A lysine, set in a strand between a glutamine and an asparagine, is the most distinctive residue of this site on the target, a T9SS type A sorting domain-containing protein from Flavobacterium. The starting design is an 83-residue minibinder. All structures and binding effects described here are model predictions, and experiments might show otherwise.

Target sequence: MLLQVDSYHLGNIPFEPNKIVSFYPNPVNDRITIQLSAIIQLQKAEIYNTLGQFVATETNADFTVNQLSNGVHPIKIKTSKGVIQKNFIKK

Starting binder sequence: SDPHVVRIPRKDVDVNNLRIVDEFEYPPVKGGLTVVIKRDEVVVIDGNGNVIARVPIPKGYRVDPSILILEDEVVAIIEIMPQ

Predicted complex (target, then binder):
């Protein structure tokens, strides 16, 4: 039944929201918190500037970003279960 | 089924070309995966330029997309939440 559910390819996932990562606040002025599912351990977060260039590594789930330029920043969150790529908005 | 989750075999995705962009930064990315945030929907585009998912954004809601790079697959997760 894969063709009927291309965006539902994960038919085995329960109805409950599959929230792997929470990332707040977004937009952010000063400090970000990463919250992962209980079975997932944070290894590091790699932060990129608005041009997509690597600028910093953070090993804590809670860190400051007030030094970053305003705009959209990619972030790669390396975990025990894989890599999560997201964006955040610095303002 | 959950239309907010899109799984693609890792062998079919160049994981060095993964992008989450708004509609004003919508350049094609060959070989990768692009999640485009539009006003009323999120569109997932594969490395050949094919739209493989469209997820509506209801009025009063926002989106929080993520791309997971796992051992055997790449997973786009499009979380929809109230503003």
């Amino acid at each position: 039944m894969l063709l009927q559910v291309d965006s539902y390819h994960l038919g085995n996932i329960p109805f409950e929201p599959n929230k792997i990562v929470s990332f707040y606040p977004n937009p952010v002025n000063d400090r970000i918190t990463i919250q992962l599912s209980a079975i997932i351990q944070l290894q590091k977060a790699e932060i990129y500037n608005t041009l997509g260039q690597f600028v910093a590594t953070e090993t804590n789930a809670d860190f400051t970003v007030n030094q970053l330029s305003n705009g959209v920043h990619p972030i790669k969150i390396k975990t025990s279960k894989g890599v999560i790529q997201k964006n955040f908005i610095k303002k | 089924s959950d239309p907010h989750v899109v799984r693609i075999p890792r062998k079919d995705v160049d994981v060095n070309n993964l992008r989450i962009v708004d509609e004003f930064e919508y350049p094609p990315v060959k070989g990768g995966l692009t999640v485009v945030i539009k006003r009323d929907e999120v569109v997932v585009i594969d490395g050949n330029g094919n739209v493989i998912a469209r997820v509506p954004i209801p009025k009063g809601y926002r989106v929080d997309p993520s791309i997971l790079i796992l051992e055997d697959e790449v997973v786009a997760i499009i979380e929809i939440m109230p503003q």

At the outset, the binder's sixth strand pairs with target Val83 and Gln85, and its second strand makes backbone hydrogen bonds to target Gln85 and Asn87. Each step compares one replacement in the binder with the parent sequence, the best design up to that point.

## Step 1: R7I

For R7I, the predicted direction of binding is downward. Binder Arg7, in the first strand, rests against target Leu10, whereas isoleucine meets Ser7 and Phe15 as the binder repositions. The new contacts apparently do not make up for losing a long, charged side chain, and Arg7 stays.

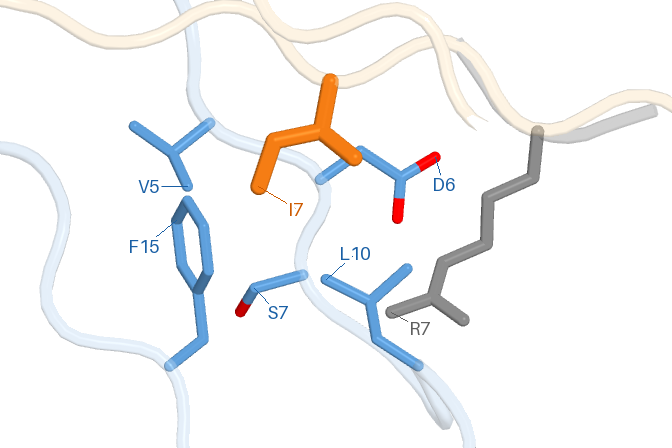
R7I near target Ser7, Leu10 and Phe15, with the old binder laid onto the new pose; the old side chain is gray, the new one orange and target residues blue. Throughout, dashed lines are the polar contacts of just the one model drawn; the text follows the consensus of the predictions, so the two can differ.

## Step 2: L68M

With L68M in place, the binder is predicted to hold the target about as before. Binder Leu68, in the sixth strand, lies against target Ile20 and Ile84, and methionine keeps both partners despite some movement of the binder. Similar bulk and hydrophobicity probably let it do the same job. The parent sequence keeps leucine.

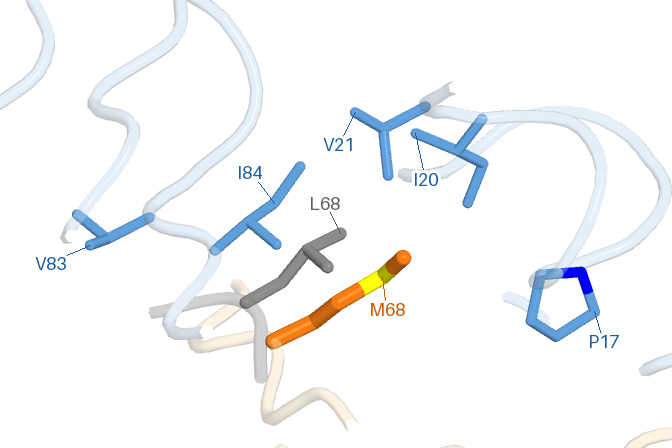
L68M with target Ile20, Val83 and Ile84.

## Step 3: P3M

If P3M is introduced, essentially no change in binding is expected. Binder Pro3, in a loop, has no lasting contact with the target. Methionine reaches target Phe15 in an adjusted pose, but a contact from so near the chain end may be too mobile to matter. It is not retained.

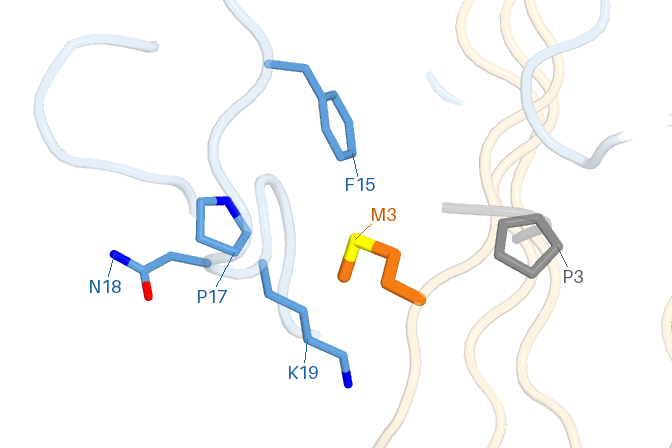
P3M near target Phe15 and Pro17, with the old binder laid onto the new pose.

## Step 4: L18D

Against the target, L18D makes for a much worse binder in the prediction. Binder Leu18, in the second strand, hydrogen-bonds through its backbone to target Gln85. With aspartate, the complex cannot be modelled reliably. Aspartate is a poor strand former and costly to shield from water, so it may unsettle this segment. Leucine stays.

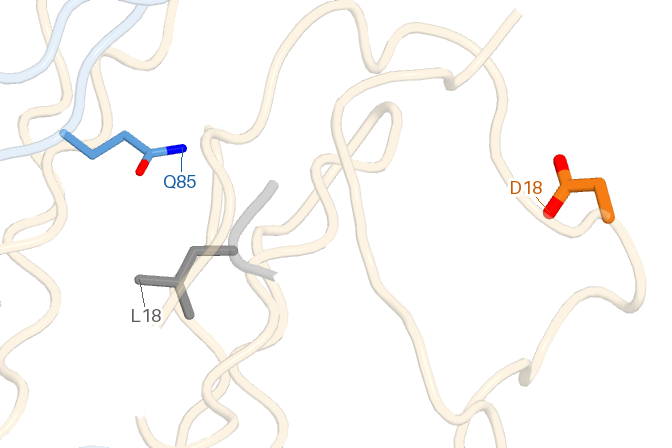
L18D beside target Gln85, with the variant laid onto the earlier design's pose.

## Step 5: D64Y

D64Y is predicted to be highly unfavorable for binding. Binder Asp64, in the sixth strand, forms a salt bridge with target Lys86, and the tyrosine variant has no dependable bound arrangement. Lost charge pairing is a likely cause, although the ring's bulk could contribute. The variant is dropped.

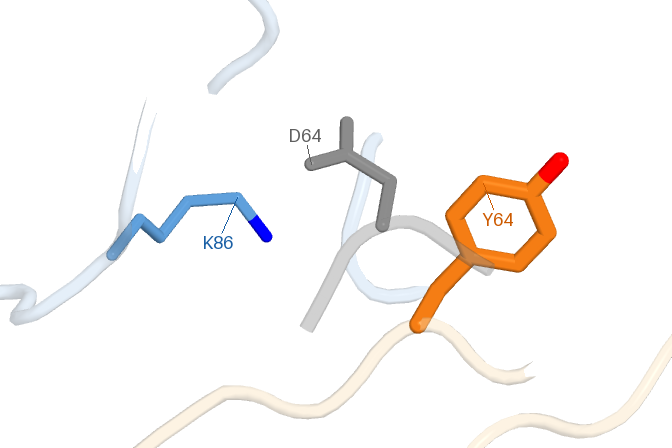
D64Y beside target Lys86.

## Step 6: I67E

In the model, I67E appears to impair binding severely. Binder Ile67 pairs backbone to backbone with target Gln85, while the glutamate variant cannot be placed with confidence. Glutamate has the same backbone groups, so the branched, nonpolar side chain probably helps by holding the strand in shape. Isoleucine is kept.

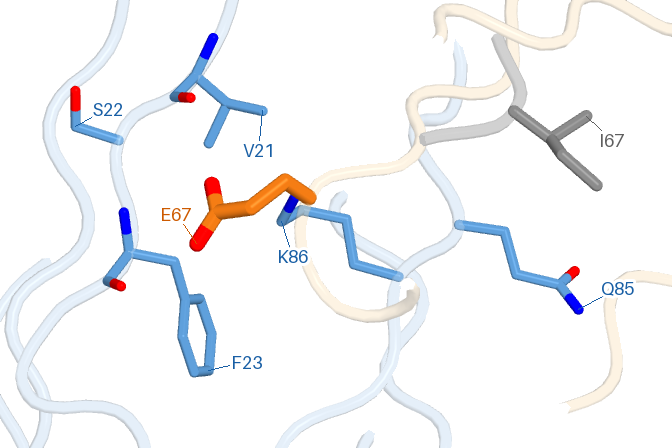
I67E near target Val21, Phe23 and Gln85, with the variant laid onto the earlier design's pose.

## Step 7: I20N

For I20N, predicted binding moves downward. Binder Ile20, in the second strand, makes a backbone hydrogen bond to target Asn87, and asparagine preserves it as the binder moves. That contact does not explain the decline, though asparagine's weaker preference for strands might. The parent sequence is unchanged.

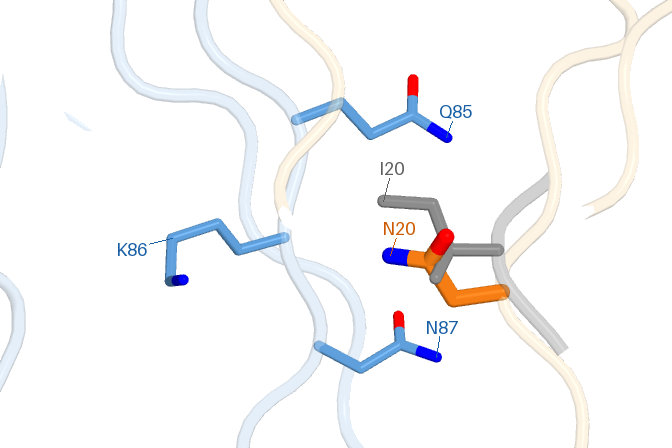
I20N with target Gln85, Lys86 and Asn87.

## Step 8: D64V

Once it carries D64V, the binder is expected to hold the target far more loosely. Valine cannot replace the salt bridge from binder Asp64 to target Lys86, and no reliable complex emerges. Since a small, strand-friendly residue fares as poorly as tyrosine, the missing carboxylate is a better explanation than bulk. Asp64 remains.

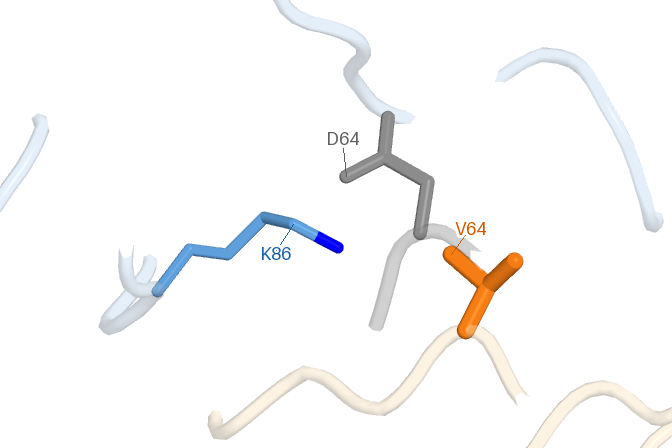
D64V beside target Lys86.

## Step 9: S66K

If S66K is introduced, the predicted verdict is severe impairment. Binder Ser66, in the sixth strand, sits against target Lys86 and hydrogen-bonds to it. With lysine, the binder's placement becomes uncertain. The replacement removes a hydroxyl and brings a long, positive side chain beside another, plausibly causing crowding and repulsion. It is discarded.

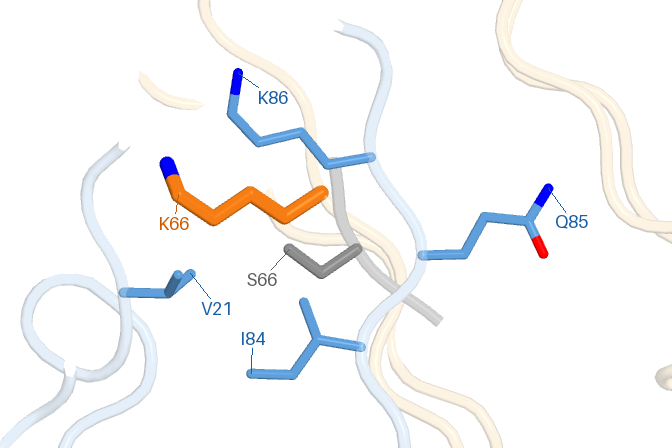
S66K with target Ile84, Gln85 and Lys86.

## Step 10: L18I

L18I makes for a better predicted binder against the target. Like leucine, binder Ile18 forms the backbone hydrogen bond to target Gln85, but in the adjusted pose it also nestles against that residue. Isoleucine branches next to the backbone and favors strands, which fits both this gain and the loss with aspartate. L18I enters the parent sequence.

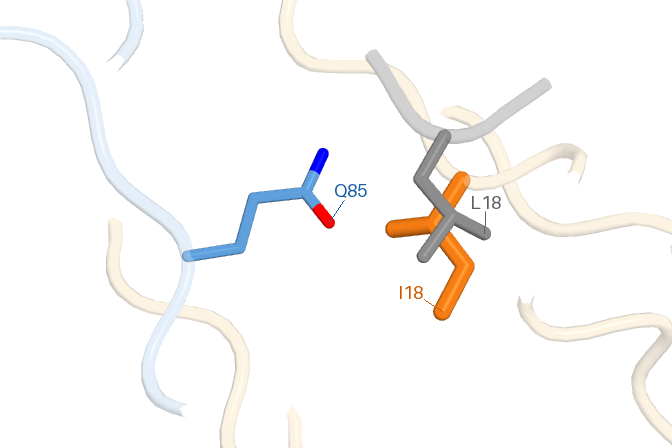
L18I beside target Gln85.

## Step 11: I20M

I20M is computed to be unfavorable for binding. In the current parent sequence, binder Ile20 leans on target Lys86 as well as bonding to Asn87. Methionine touches Gln85 and Lys86, but the binder moves and the Asn87 bond is lost. Together with I20N, this suggests that the position needs isoleucine's branched shape, and that hydrophobicity alone is insufficient. Ile20 stays.

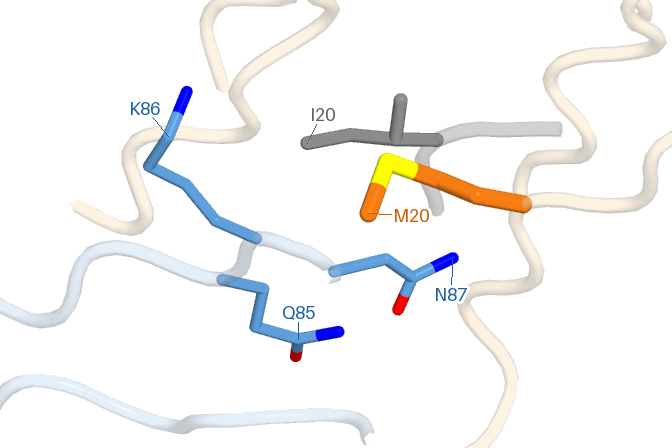
I20M with target Gln85, Lys86 and Asn87.

## Step 12: L70F

L70F appears to improve modelled binding. Binder Leu70, in the loop after the sixth strand, only grazes target Lys81, whereas phenylalanine settles against Leu10, Phe15 and Lys81. The broad ring probably covers nonpolar surface that leucine leaves open. The binder also reorients, and its Arg62 gains a hydrogen bond to the backbone of target Asn26, which may contribute. L70F joins L18I in the parent sequence.

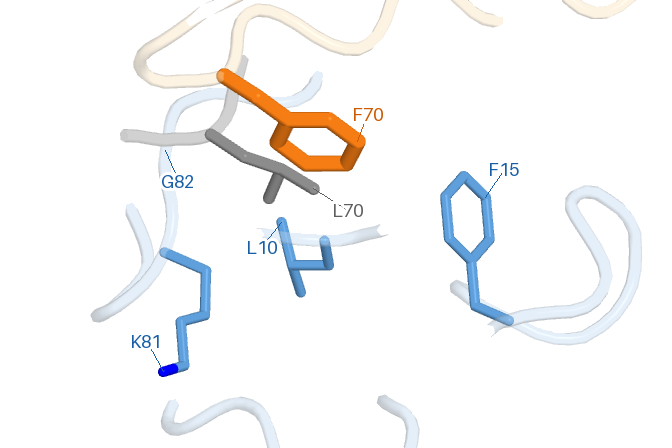
L70F with target Leu10, Phe15 and Lys81.

## Step 13: E71P

For E71P, the expected direction of binding is downward. Binder Glu71, in the same loop, has only a glancing contact with target Lys81, as does proline, so the contacts do not account for the result. Proline may constrain the loop awkwardly, or a loose attraction to the lysine may be lost. Glutamate is kept.

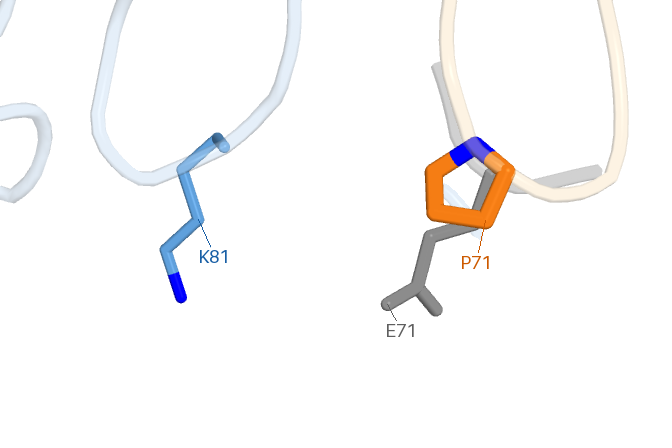
E71P beside target Lys81.

## Step 14: S66T

With S66T in place, the binder is predicted to hold the target more tightly. Binder Thr66 keeps serine's hydrogen bond and close contact with target Lys86. Unlike lysine, threonine preserves a compact hydroxyl side chain, and its extra methyl probably steadies the strand.

As the binder resettles, its Arg7 gains a salt bridge with target Asp6, and its Val15 and Pro65 gain backbone hydrogen bonds to target Lys76 and Lys86, respectively. In exchange, binder Val5 leaves target Pro17, and binder Ile20 no longer presses against target Lys86 and Asn87. The benefit may therefore be spread across the interface. S66T is carried forward.

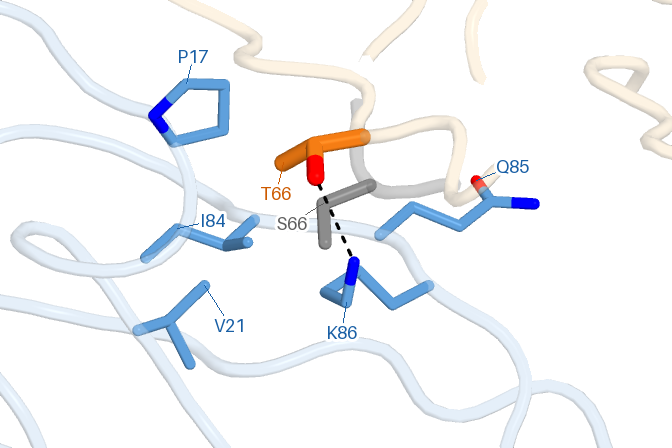
S66T with target Ile84, Gln85 and Lys86.

## Step 15: P65D

If P65D is introduced, a large loss of binding is expected. The backbone of binder Pro65 hydrogen-bonds to target Lys86, but aspartate merely brushes Gln85 and Lys86. The binder moves, breaking the links from its Arg7, Val15 and Ile18 to target Asp6, Lys76 and Gln85, respectively.

Binder Arg62 regains its bond to target Asn26, and binder Phe70 finds target Ile20 and Gly82, without offsetting the losses. Proline's rigidity probably matters more here than another negative charge near the lysine. Pro65 stays.

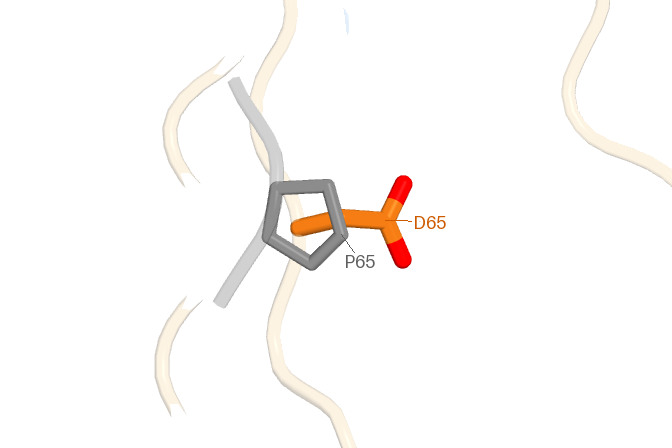
P65D, with no target residue close enough to be drawn.

## Step 16: E73L

Against the target, E73L leaves predicted binding about the same. Binder Glu73, in the seventh strand, rests on target His9 close to the like-charged Asp6. Leucine removes that repulsion and keeps the His9 contact, while binder Val75 comes to meet target Phe15. The contacts do not explain the lack of gain, though water may already screen the charges. The replacement is not adopted.

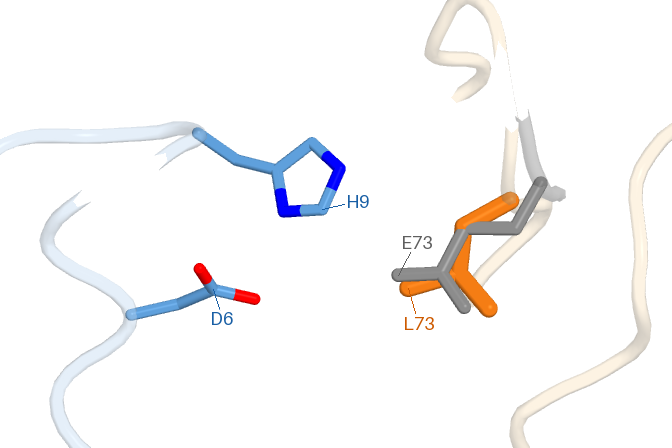
E73L with target Asp6 and His9.

## Step 17: L68V

L68V is predicted to be strongly unfavorable for binding. Binder Leu68 now lies against target Ile84, and valine still touches it. However, the binder is displaced, and its Arg7, Val15 and Phe70 lose their links to target Asp6, Lys76 and His9, respectively. Methionine's neutral result, albeit in an earlier parent sequence, suggests that this position needs a reach that valine lacks. Leucine is retained.

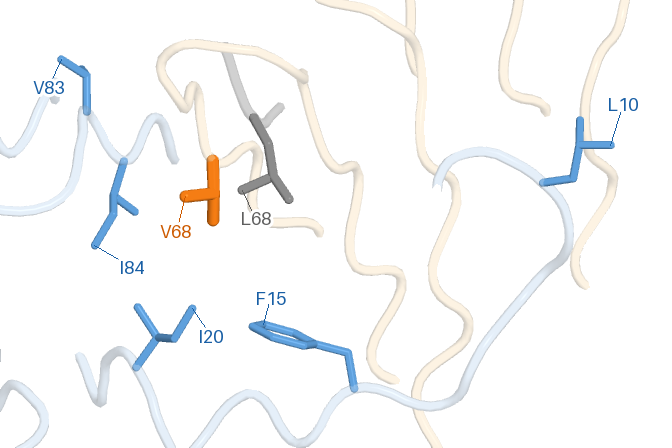
L68V with target Ile20, Val83 and Ile84.

## The resulting design

The best design is L18I+S66T+L70F, from step 14. Its interface is modelled with confidence, and it is predicted to bind far better than the starting design.

Final binder sequence: SDPHVVRIPRKDVDVNNIRIVDEFEYPPVKGGLTVVIKRDEVVVIDGNGNVIARVPIPKGYRVDPTILIFEDEVVAIIEIMPQ

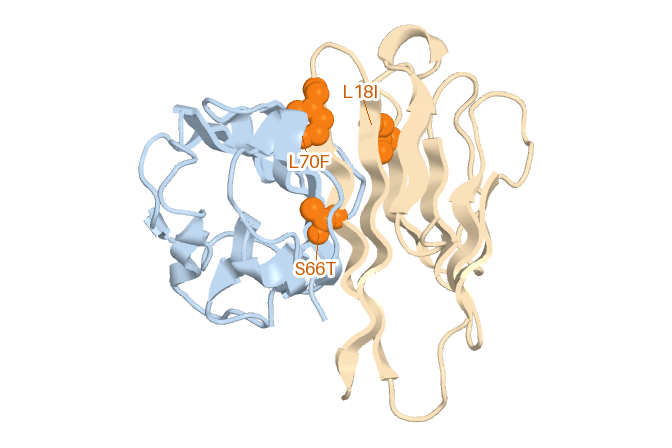
The whole final complex, with the target pale blue, the binder pale orange and the side chains of L18I+S66T+L70F as orange spheres.

## What the predictions favor

The predictions favor a binder that grips the target strand from Val83 to Asn87 with backbone hydrogen bonds, through binder positions 18, 20, 65, 67 and 69. Isoleucine does best among the residues tried at 18, 20 and 67, probably by supporting strand geometry. Target Lys86 is best served by aspartate at binder position 64, rigid proline at 65 and a small hydroxyl side chain at 66, preferably threonine.

Nearby, the predictions favor a nonpolar side chain of leucine or methionine length at binder position 68, against target Ile84. They also favor phenylalanine at 70, which ends up against target His9, Leu10 and Lys81, and arginine at 7, which pairs with target Asp6. Extra nonpolar contact from binder positions 3 or 73 brings no predicted gain.

The changes expected to weaken binding, and so best avoided, are acidic residues at binder positions 18, 65 or 67, loss of the charge at 7 or 64, lysine at 66, asparagine or methionine at 20, a shorter side chain at 68 and proline at 71.